# A nanobody interface with bacterial guanylate kinase

The target is a bacterial guanylate kinase, the enzyme that phosphorylates GMP. All structures and outcomes here are computed rather than measured, with changes in binding reflecting how a structure prediction model rates each variant's interface.

Target sequence: MPENPSSLFIVLAGPAGSGKSTLCDRMVAEDPSFSRVVTTTTRPPRPGEVHGVHYHFFSPDEFERRVAAGEFLEWAQVHGKDRGRQYGTLAASVLDPIKAGRNLIMSVDVQGVESFRRAAQTNPLLARHMATVFIVVDHERLVARMRERAQDNEAEIAGRMKTAERELREAHKFDYRIQSRTRDEDFAALQAIIAQVRAKRG

Starting nanobody: QVQLVESGGGLVQAGGSLRLSCAASGFFIHDQYNAWYRQAPGKEREWVAAILAYGGTTKYADSVKGRFTISRDNAKNTVYLQMNSLKPEDTAVYYCYVDRREDYWGQGTQVTVSA

Backbone model:
Amino acid sequence: MPENPSSLFIVLAGPAGSGKSTLCDRMVAEDPSFSRVVTTTTRPPRPGEVHGVHYHFFSPDEFERRVAAGEFLEWAQVHGKDRGRQYGTLAASVLDPIKAGRNLIMSVDVQGVESFRRAAQTNPLLARHMATVFIVVDHERLVARMRERAQDNEAEIAGRMKTAERELREAHKFDYRIQSRTRDEDFAALQAIIAQVRAKRG
Amino acid sequence: QVQLVESGGGLVQAGGSLRLSCAASGFFIHDQYNAWYRQAPGKEREWVAAILAYGGTTKYADSVKGRFTISRDNAKNTVYLQMNSLKPEDTAVYYCYVDRREDYWGQGTQVTVSA
């Protein structure tokens, strides 16, 4: 199929408690043209999980063969774990849907976004279709959300806030930023960014 | 510190109901595979129910389908198992499980269903 220049791979990031995963879920639920990226793991499927839907479930040998063949955009073994705890994103899992005219969205941490940026340096199709979006949350709002959600004590919240502050310093590296307000306002902002990206890239 | 804490177990007569809770701290449970497992004396731990990471789809073992309901309250960072129409064969220690790149297990809560 011919490349659809309006197809997008949205990479959404933000500190823990920013609501990035909720926005990702809502986009997929409300727009049939958007799908989640299906990533790859070497762990066995848990009950109810389906290959090709929740993950691509590979043997460690198959995973490592594809790593050696350069087929992953990013991959890692979980620190301190064996070959049965490897994760990655196949290039085909992003690029094939894009070529078929679909849109993709995923939420990742800032390290994962950096991995995709590096991949885009050597993959022009990825660079052309990828847009990075960061959810900016002010300190007081983020603390309030953490208190509302978690059973955590104040020391745990303070520790997570230090991590969040480090992540917020990365916001300038993203193509677009959402200043978080309500869930509905944040979703409308995401939709506006998508329209803006499409108008700019034609 | 990552922790899963179960509560709500106890002794109940056959046909009765219990609601188990699993409160998570140190991480958010939304976006994760959340499940309940159980282990009867002398048996292997068996899967009971799950909420899948994407879309919030729920799945159940055949032995509990129609009687048990798994749910998640993201605001409270808590997973529940509503157990109705309990049978003596449901007697077990029930464990909360989360897959967040690693296996996380709760300490377990005893459910005993008397005839």

Residues are numbered sequentially along each chain, not by an antibody scheme.

In the starting design, CDR1 places Phe28 against target Ala16 and Arg149, and Asp31 beside the helix bearing Ser21 and Asp25. Binder Tyr33, Trp47, Leu52 and Lys59 gather around the target loop running from Arg46 to His54, while binder Tyr54 meets target Arg36. In CDR3, Asp99 forms salt bridges with target Arg43, Arg46 and Arg85, and Asp103 with the latter two. The framework touches target Arg149 and Gln151.

Each step modifies the template, meaning the best design so far, and is ranked against it.

## CDR1 and the region around target Ser21

The first step, D31Q, ranks worse, and the starting design remains the template. Binder Asp31 hydrogen-bonds to target Ser21 but lies near the like charge of Asp25. Glutamine removes that repulsion and hydrogen-bonds to both residues. These seemingly favorable contacts do not explain the decline.

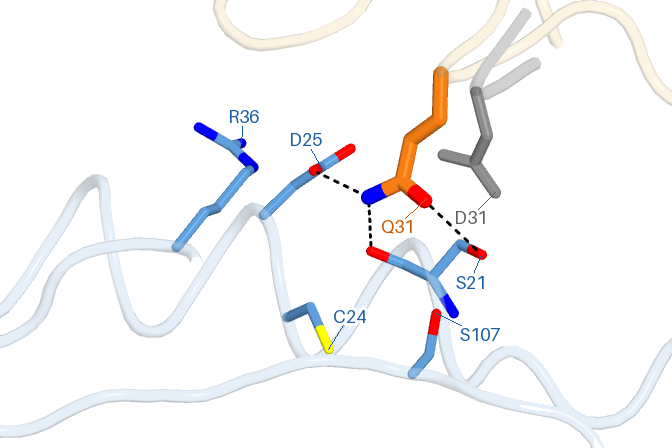
D31Q is shown with target Ser21, Asp25 and Arg36, with the old side chain in gray, the new one in orange and target residues in blue. Only one of the repeated predictions is pictured each time, with dashes for its possible hydrogen bonds; the text counts only contacts that most of the models share.

F28E ranks better and becomes the template. Where phenylalanine rests against target Ala16 and Arg149, glutamate forms a salt bridge with Arg149 and a hydrogen bond to the Gly17 backbone. A carboxylate plausibly suits this site because it can both accept a backbone NH and pair with arginine. Binder His30 also gains contacts with target Ser21 and Asp25, and binder Asn77 with Arg149.

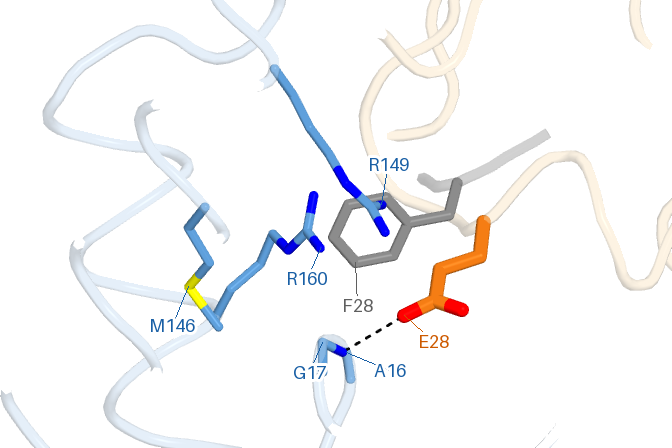
F28E is shown with target Ala16, Gly17, Arg149 and Arg160.

Combining E28Q with E102Q gives a worse ranking, so neither is kept. Gln28 loses the glutamate's bonds and only grazes the target stretch from Pro15 to Ser21. Gln102 gives up a salt bridge with target Lys81 for contact with Val78 and a hydrogen bond to His79. The pose shifts, and binder Asp99 loses its bridge to Arg46. Removing negative charge probably matters, but the two replacements cannot be separated.

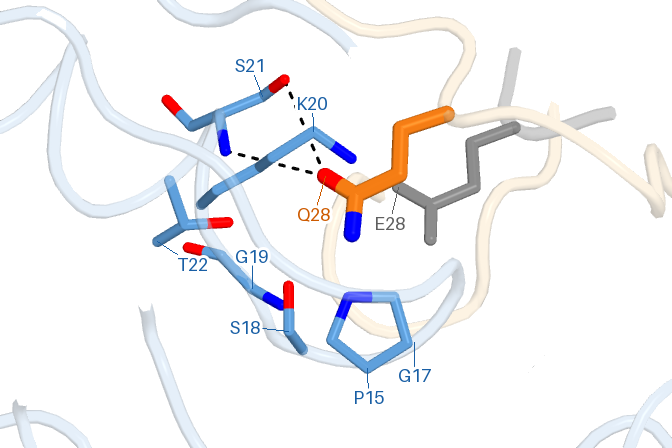
E28Q is shown with target Pro15, Gly17, Ser18, Lys20 and Ser21.

## CDR3, CDR2 and the target's arginine-bearing loops

With R101E the ranking is essentially unchanged, and the template stays. Glutamate loses the arginine's contact with target Tyr87 but still touches Val78 and keeps the backbone hydrogen bond to Arg85. Tolerance of a charge reversal suggests that this position contributes mainly through features the two residues share.

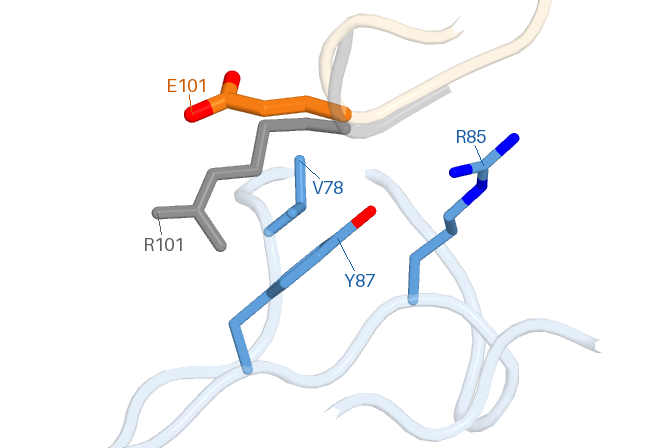
R101E is shown with target Val78, Arg85 and Tyr87.

L52V together with K59R also ranks about level and is not adopted. Valine preserves the leucine's contacts with target Gly48 and His54, and arginine adds Pro47 to the lysine's contact with Gly48. Elsewhere, binder Glu28 loses its bridge to Arg149 but bonds to the target Gly19 backbone, and binder Ser25 bonds to Arg160. These gains and losses may offset each other.

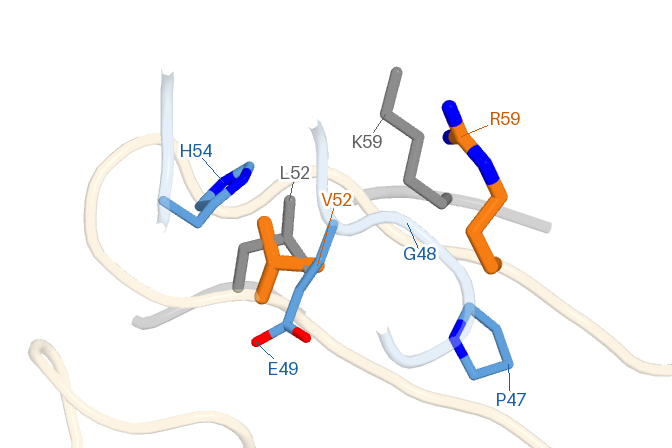
L52V and K59R are shown with target Pro47, Gly48, Glu49 and His54.

The step pairing G55P with D99Y ranks far worse and is discarded. Gly55 only brushes target Asp25 and Arg36, and proline makes no lasting contact. Tyr99 hydrogen-bonds to target Thr41 and lies against Arg43 and Tyr55, but cannot reproduce the aspartate's salt bridges with Arg43, Arg46 and Arg85. The pose moves as well. Lost charge pairing is a likely cause, although proline could also distort CDR2.

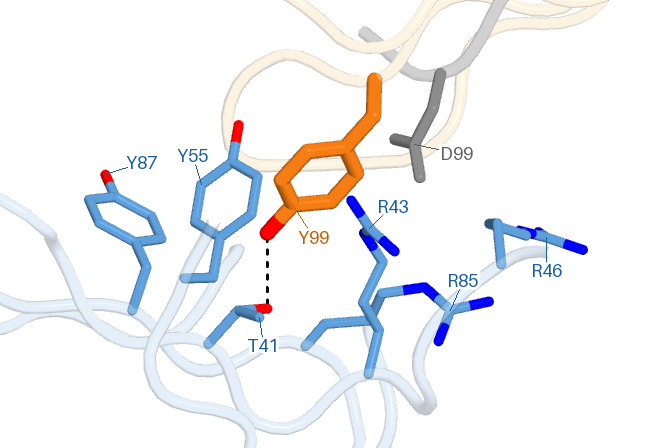
D99Y is shown with target Thr41, Arg43, Arg46, Tyr55 and Arg85.

A53I with E102D ranks better, and both enter the template. Alanine has no steady contact, whereas the larger isoleucine reaches target His54 and Tyr55. Asp102 retains the glutamate's salt bridge with Lys81 on a shorter side chain. The added nonpolar contact is the more visible change, but neither replacement is tested alone.

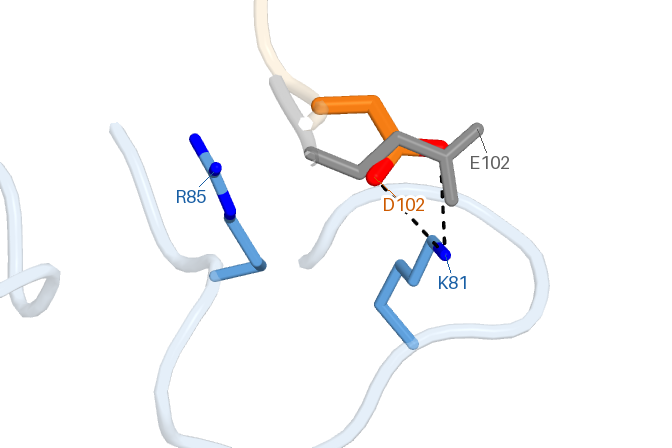
E102D is shown with target Lys81 and Arg85.

A50L ranks much worse, so Ala50 stays. Leucine turns a marginal contact with target Pro47 into a close one, while binder Tyr33 loses its own packing against that proline. The larger side chain may crowd a space that the tyrosine uses better.

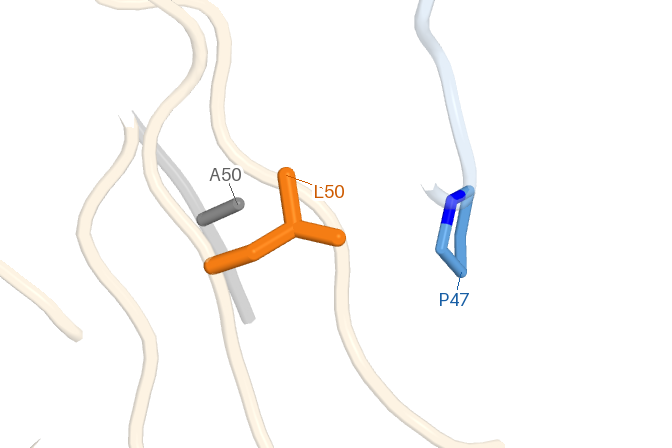
A50L is shown with target Pro47.

Y54F earns a better ranking and is carried forward. Phenylalanine keeps the tyrosine's contact with target Arg36 and adds Val53 and His54. The hydroxyl has no evident bonding partner on the target, so removing it may let the ring settle further onto this patch.

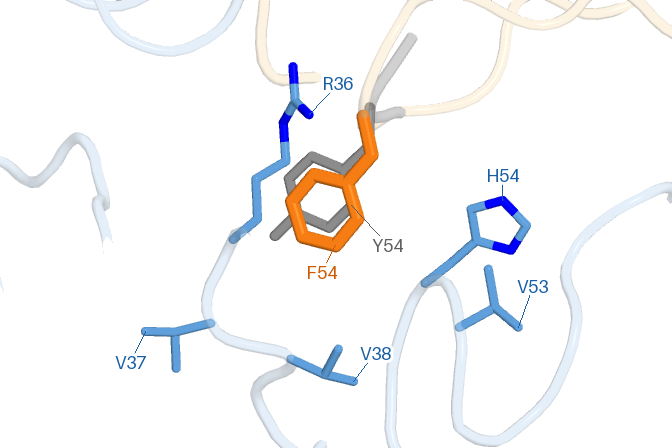
Y54F is shown with target Arg36, Val38, Val53 and His54.

## CDR1 and the target helices

D31G leaves the ranking about where it was, and the template keeps Asp31. By now the aspartate only skims target Ser21, as does glycine. Binder His30 gains a hydrogen bond to target Thr22, while Phe54 loses contact with Val53. The side chain at position 31 appears dispensable here.

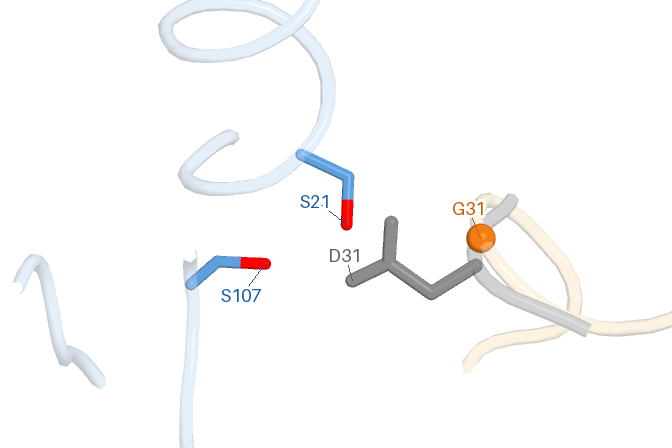
D31G is shown with target Ser21 and Ser107.

Introducing G26W and D31Y makes the ranking far worse, and both are dropped. Tryptophan lies against target Glu156 and Arg160, where glycine hardly reaches Arg160, and tyrosine makes closer contact with Ser21. Binder His30 loses contact with Thr22. The added bulk may strain CDR1, though the contacts identify no clear cause.

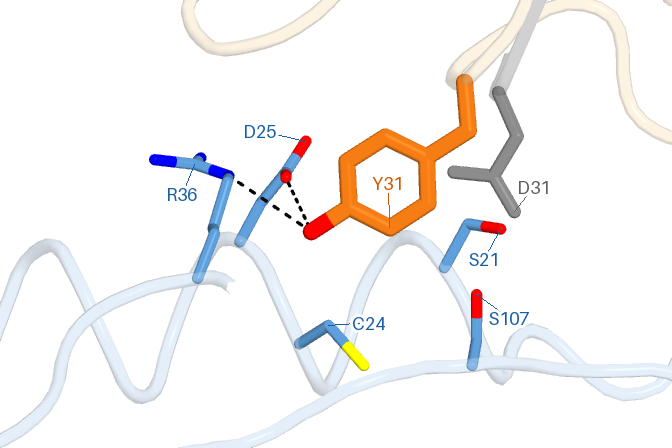
D31Y is shown with target Ser21, Cys24, Asp25 and Arg36.

## The target's Arg46 loop and the flanking sites

L52I plus Y97R ranks worse, leaving the template intact. Isoleucine maintains the contacts with target Gly48 and His54. Arg97, however, replaces the tyrosine's hydrogen bond to target Arg46 with a neighboring positive charge. Repulsion is the likelier explanation, although the replacements are not isolated and binder Glu28 also loses its bond to Gly17 while gaining a bridge to Arg160.

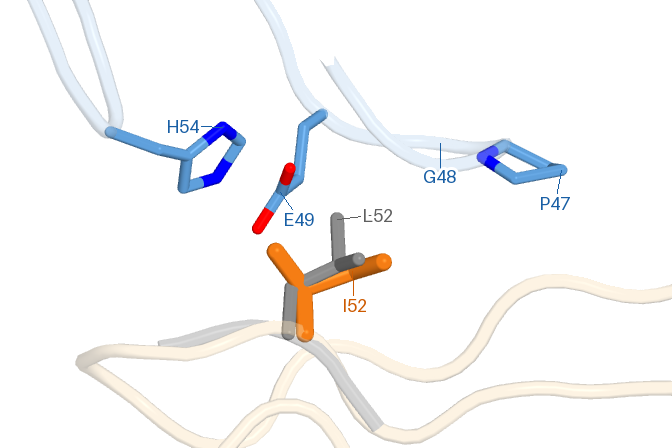
L52I is shown with target Pro47, Gly48, Glu49 and His54.

A worse ranking follows D102R, so Asp102 is retained. Arginine gives up the salt bridge with target Lys81 and lies against His79 instead. Together with the earlier glutamate and glutamine variants, this suggests a preference for an acid that can pair with the lysine.

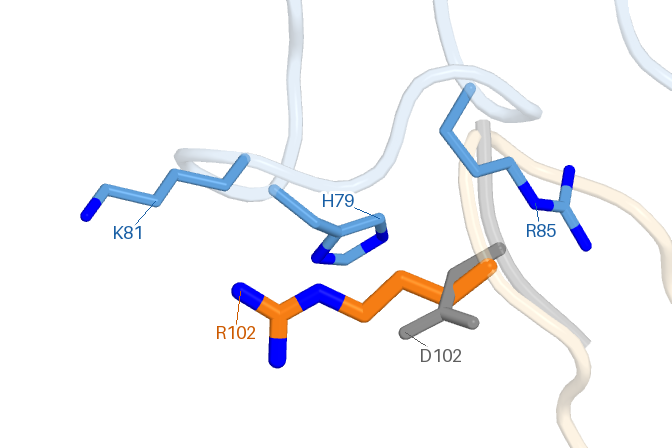
D102R is shown with target His79, Lys81 and Arg85.

G26A makes no appreciable difference to the ranking and is not taken up. Like glycine, alanine sits at the very edge of contact with target Arg160. A methyl group seems to fit here without contributing.

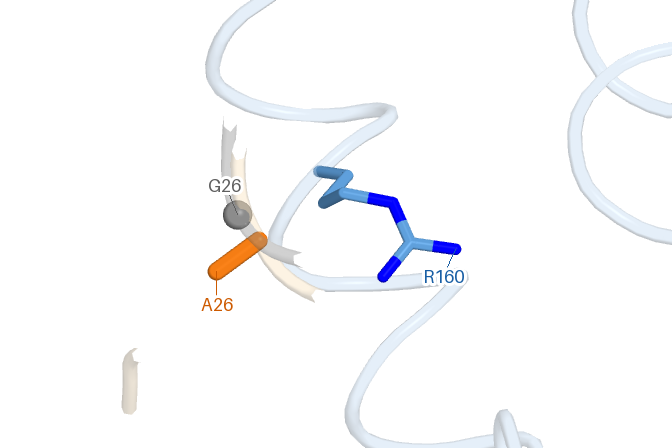
G26A is shown with target Arg160.

Y33V ranks far worse, and Tyr33 remains. The tyrosine lies along target Arg46, Pro47 and Glu49 and hydrogen-bonds to the Pro47 backbone. Valine, shorter and lacking a hydroxyl, has only glancing contacts with Arg43, Glu49 and Tyr55. Binder Glu28 and Arg101 also lose their bonds to Arg149 and Arg85, suggesting that the tyrosine helps position the wider interface.

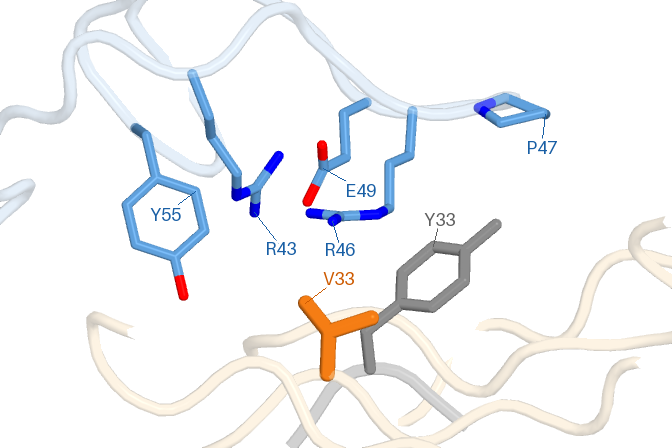
Y33V is shown with target Arg43, Arg46, Pro47, Glu49 and Tyr55.

Y33R with D103N ranks far below the template and is set aside. The model cannot place this variant reliably, so its contacts are unknown. The replacements remove the tyrosine ring and the charge that Asp103 pairs with target Arg46 and Arg85, and they may bring a positive charge near Arg46. Either could be responsible.

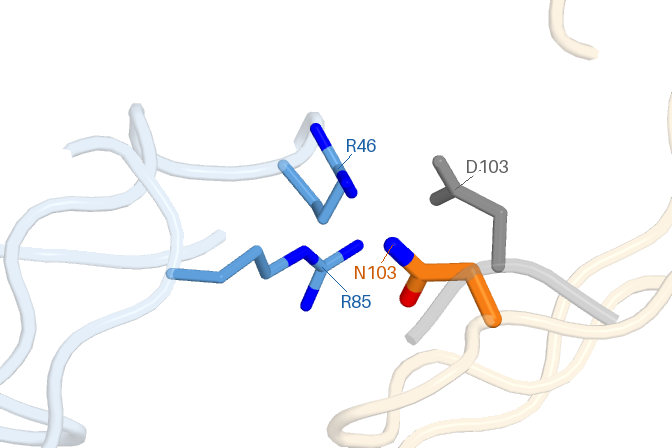
D103N is shown with target Arg46 and Arg85, with the variant laid onto the earlier design's pose.

L52G ranks worse and is not kept. Glycine loses the leucine's contacts with target Gly48 and His54, and binder Phe54 no longer reaches Val53. Since valine and isoleucine preserve the contacts at position 52, a branched nonpolar side chain probably helps support CDR2 against this loop.

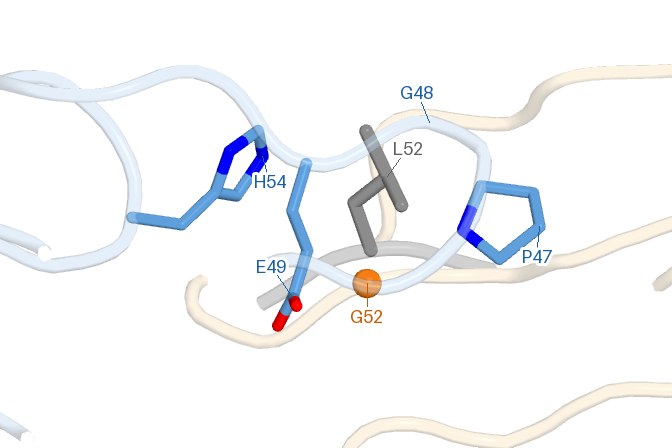
L52G is shown with target Pro47, Gly48, Glu49 and His54.

For D31N with Y33M the ranking is far worse, and the template stands. The predicted placement is too uncertain to assign contacts. Asp31 has little contact to lose, whereas methionine lacks the ring and hydroxyl that Tyr33 presents to the target's Pro47 loop. That fits the valine result, although Asn31 may contribute.

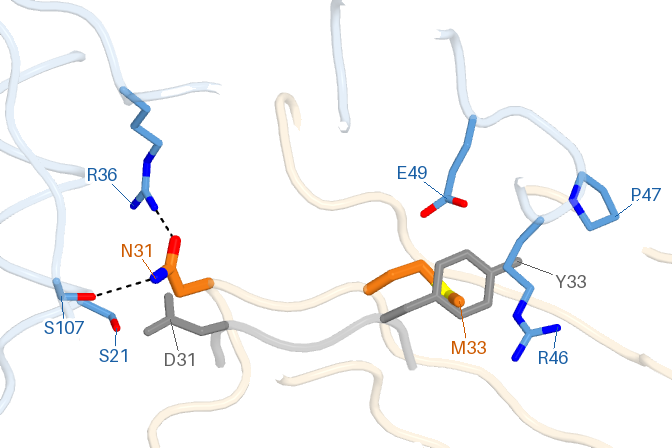
Y33M and D31N are shown with target Ser21, Arg36, Arg46, Pro47 and Glu49.

## The complex as a whole

The best design carries F28E, A53I, Y54F and E102D. It ranks far better than the starting nanobody, and its interface is predicted with confidence.

Final nanobody: QVQLVESGGGLVQAGGSLRLSCAASGFEIHDQYNAWYRQAPGKEREWVAAILIFGGTTKYADSVKGRFTISRDNAKNTVYLQMNSLKPEDTAVYYCYVDRRDDYWGQGTQVTVSA

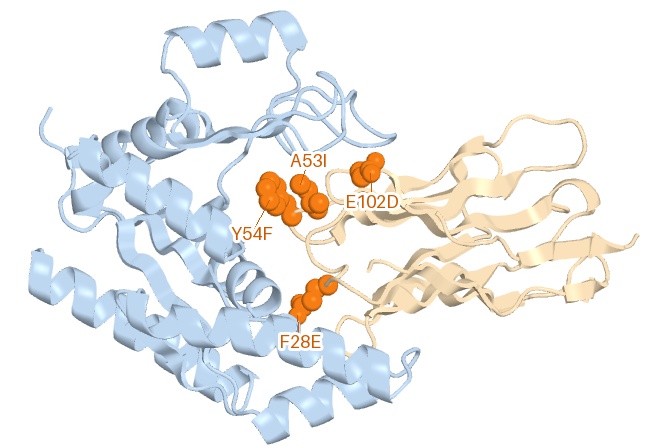
The final complex is shown with the target in pale blue, the binder in pale orange and the side chains that differ from the start as orange spheres.

## What the target asks of a binder

The predictions favor acidic side chains facing the target's basic residues. Binder Glu28 pairs with Arg149 and the Gly17 backbone, and an acid at position 102 pairs with Lys81. Asp99 and Asp103 engage the cluster of Arg43, Arg46 and Arg85, with binder Tyr97 hydrogen-bonding to Arg46, although these three binder positions are varied only alongside others.

The predictions also favor close shape matching along the target's Arg46 loop. Binder Tyr33 supplies both a ring and a hydrogen bond, and every variant lacking it ranks far worse. CDR2 is best served by a small residue at 50, a branched nonpolar one at 52, phenylalanine at 54 and probably isoleucine at 53, which together cover the target surface around Gly48, Val53, His54, Tyr55 and Arg36.

Binder positions 26 and 31 tolerate small residues, and 101 tolerates a charge reversal. The changes to avoid are loss of Tyr33, removal of the paired acids, positive charge at 97 or 102, glycine at 52, and added bulk at 50, at 31 or possibly at 26. Extra contacts alone do not reliably improve predicted binding.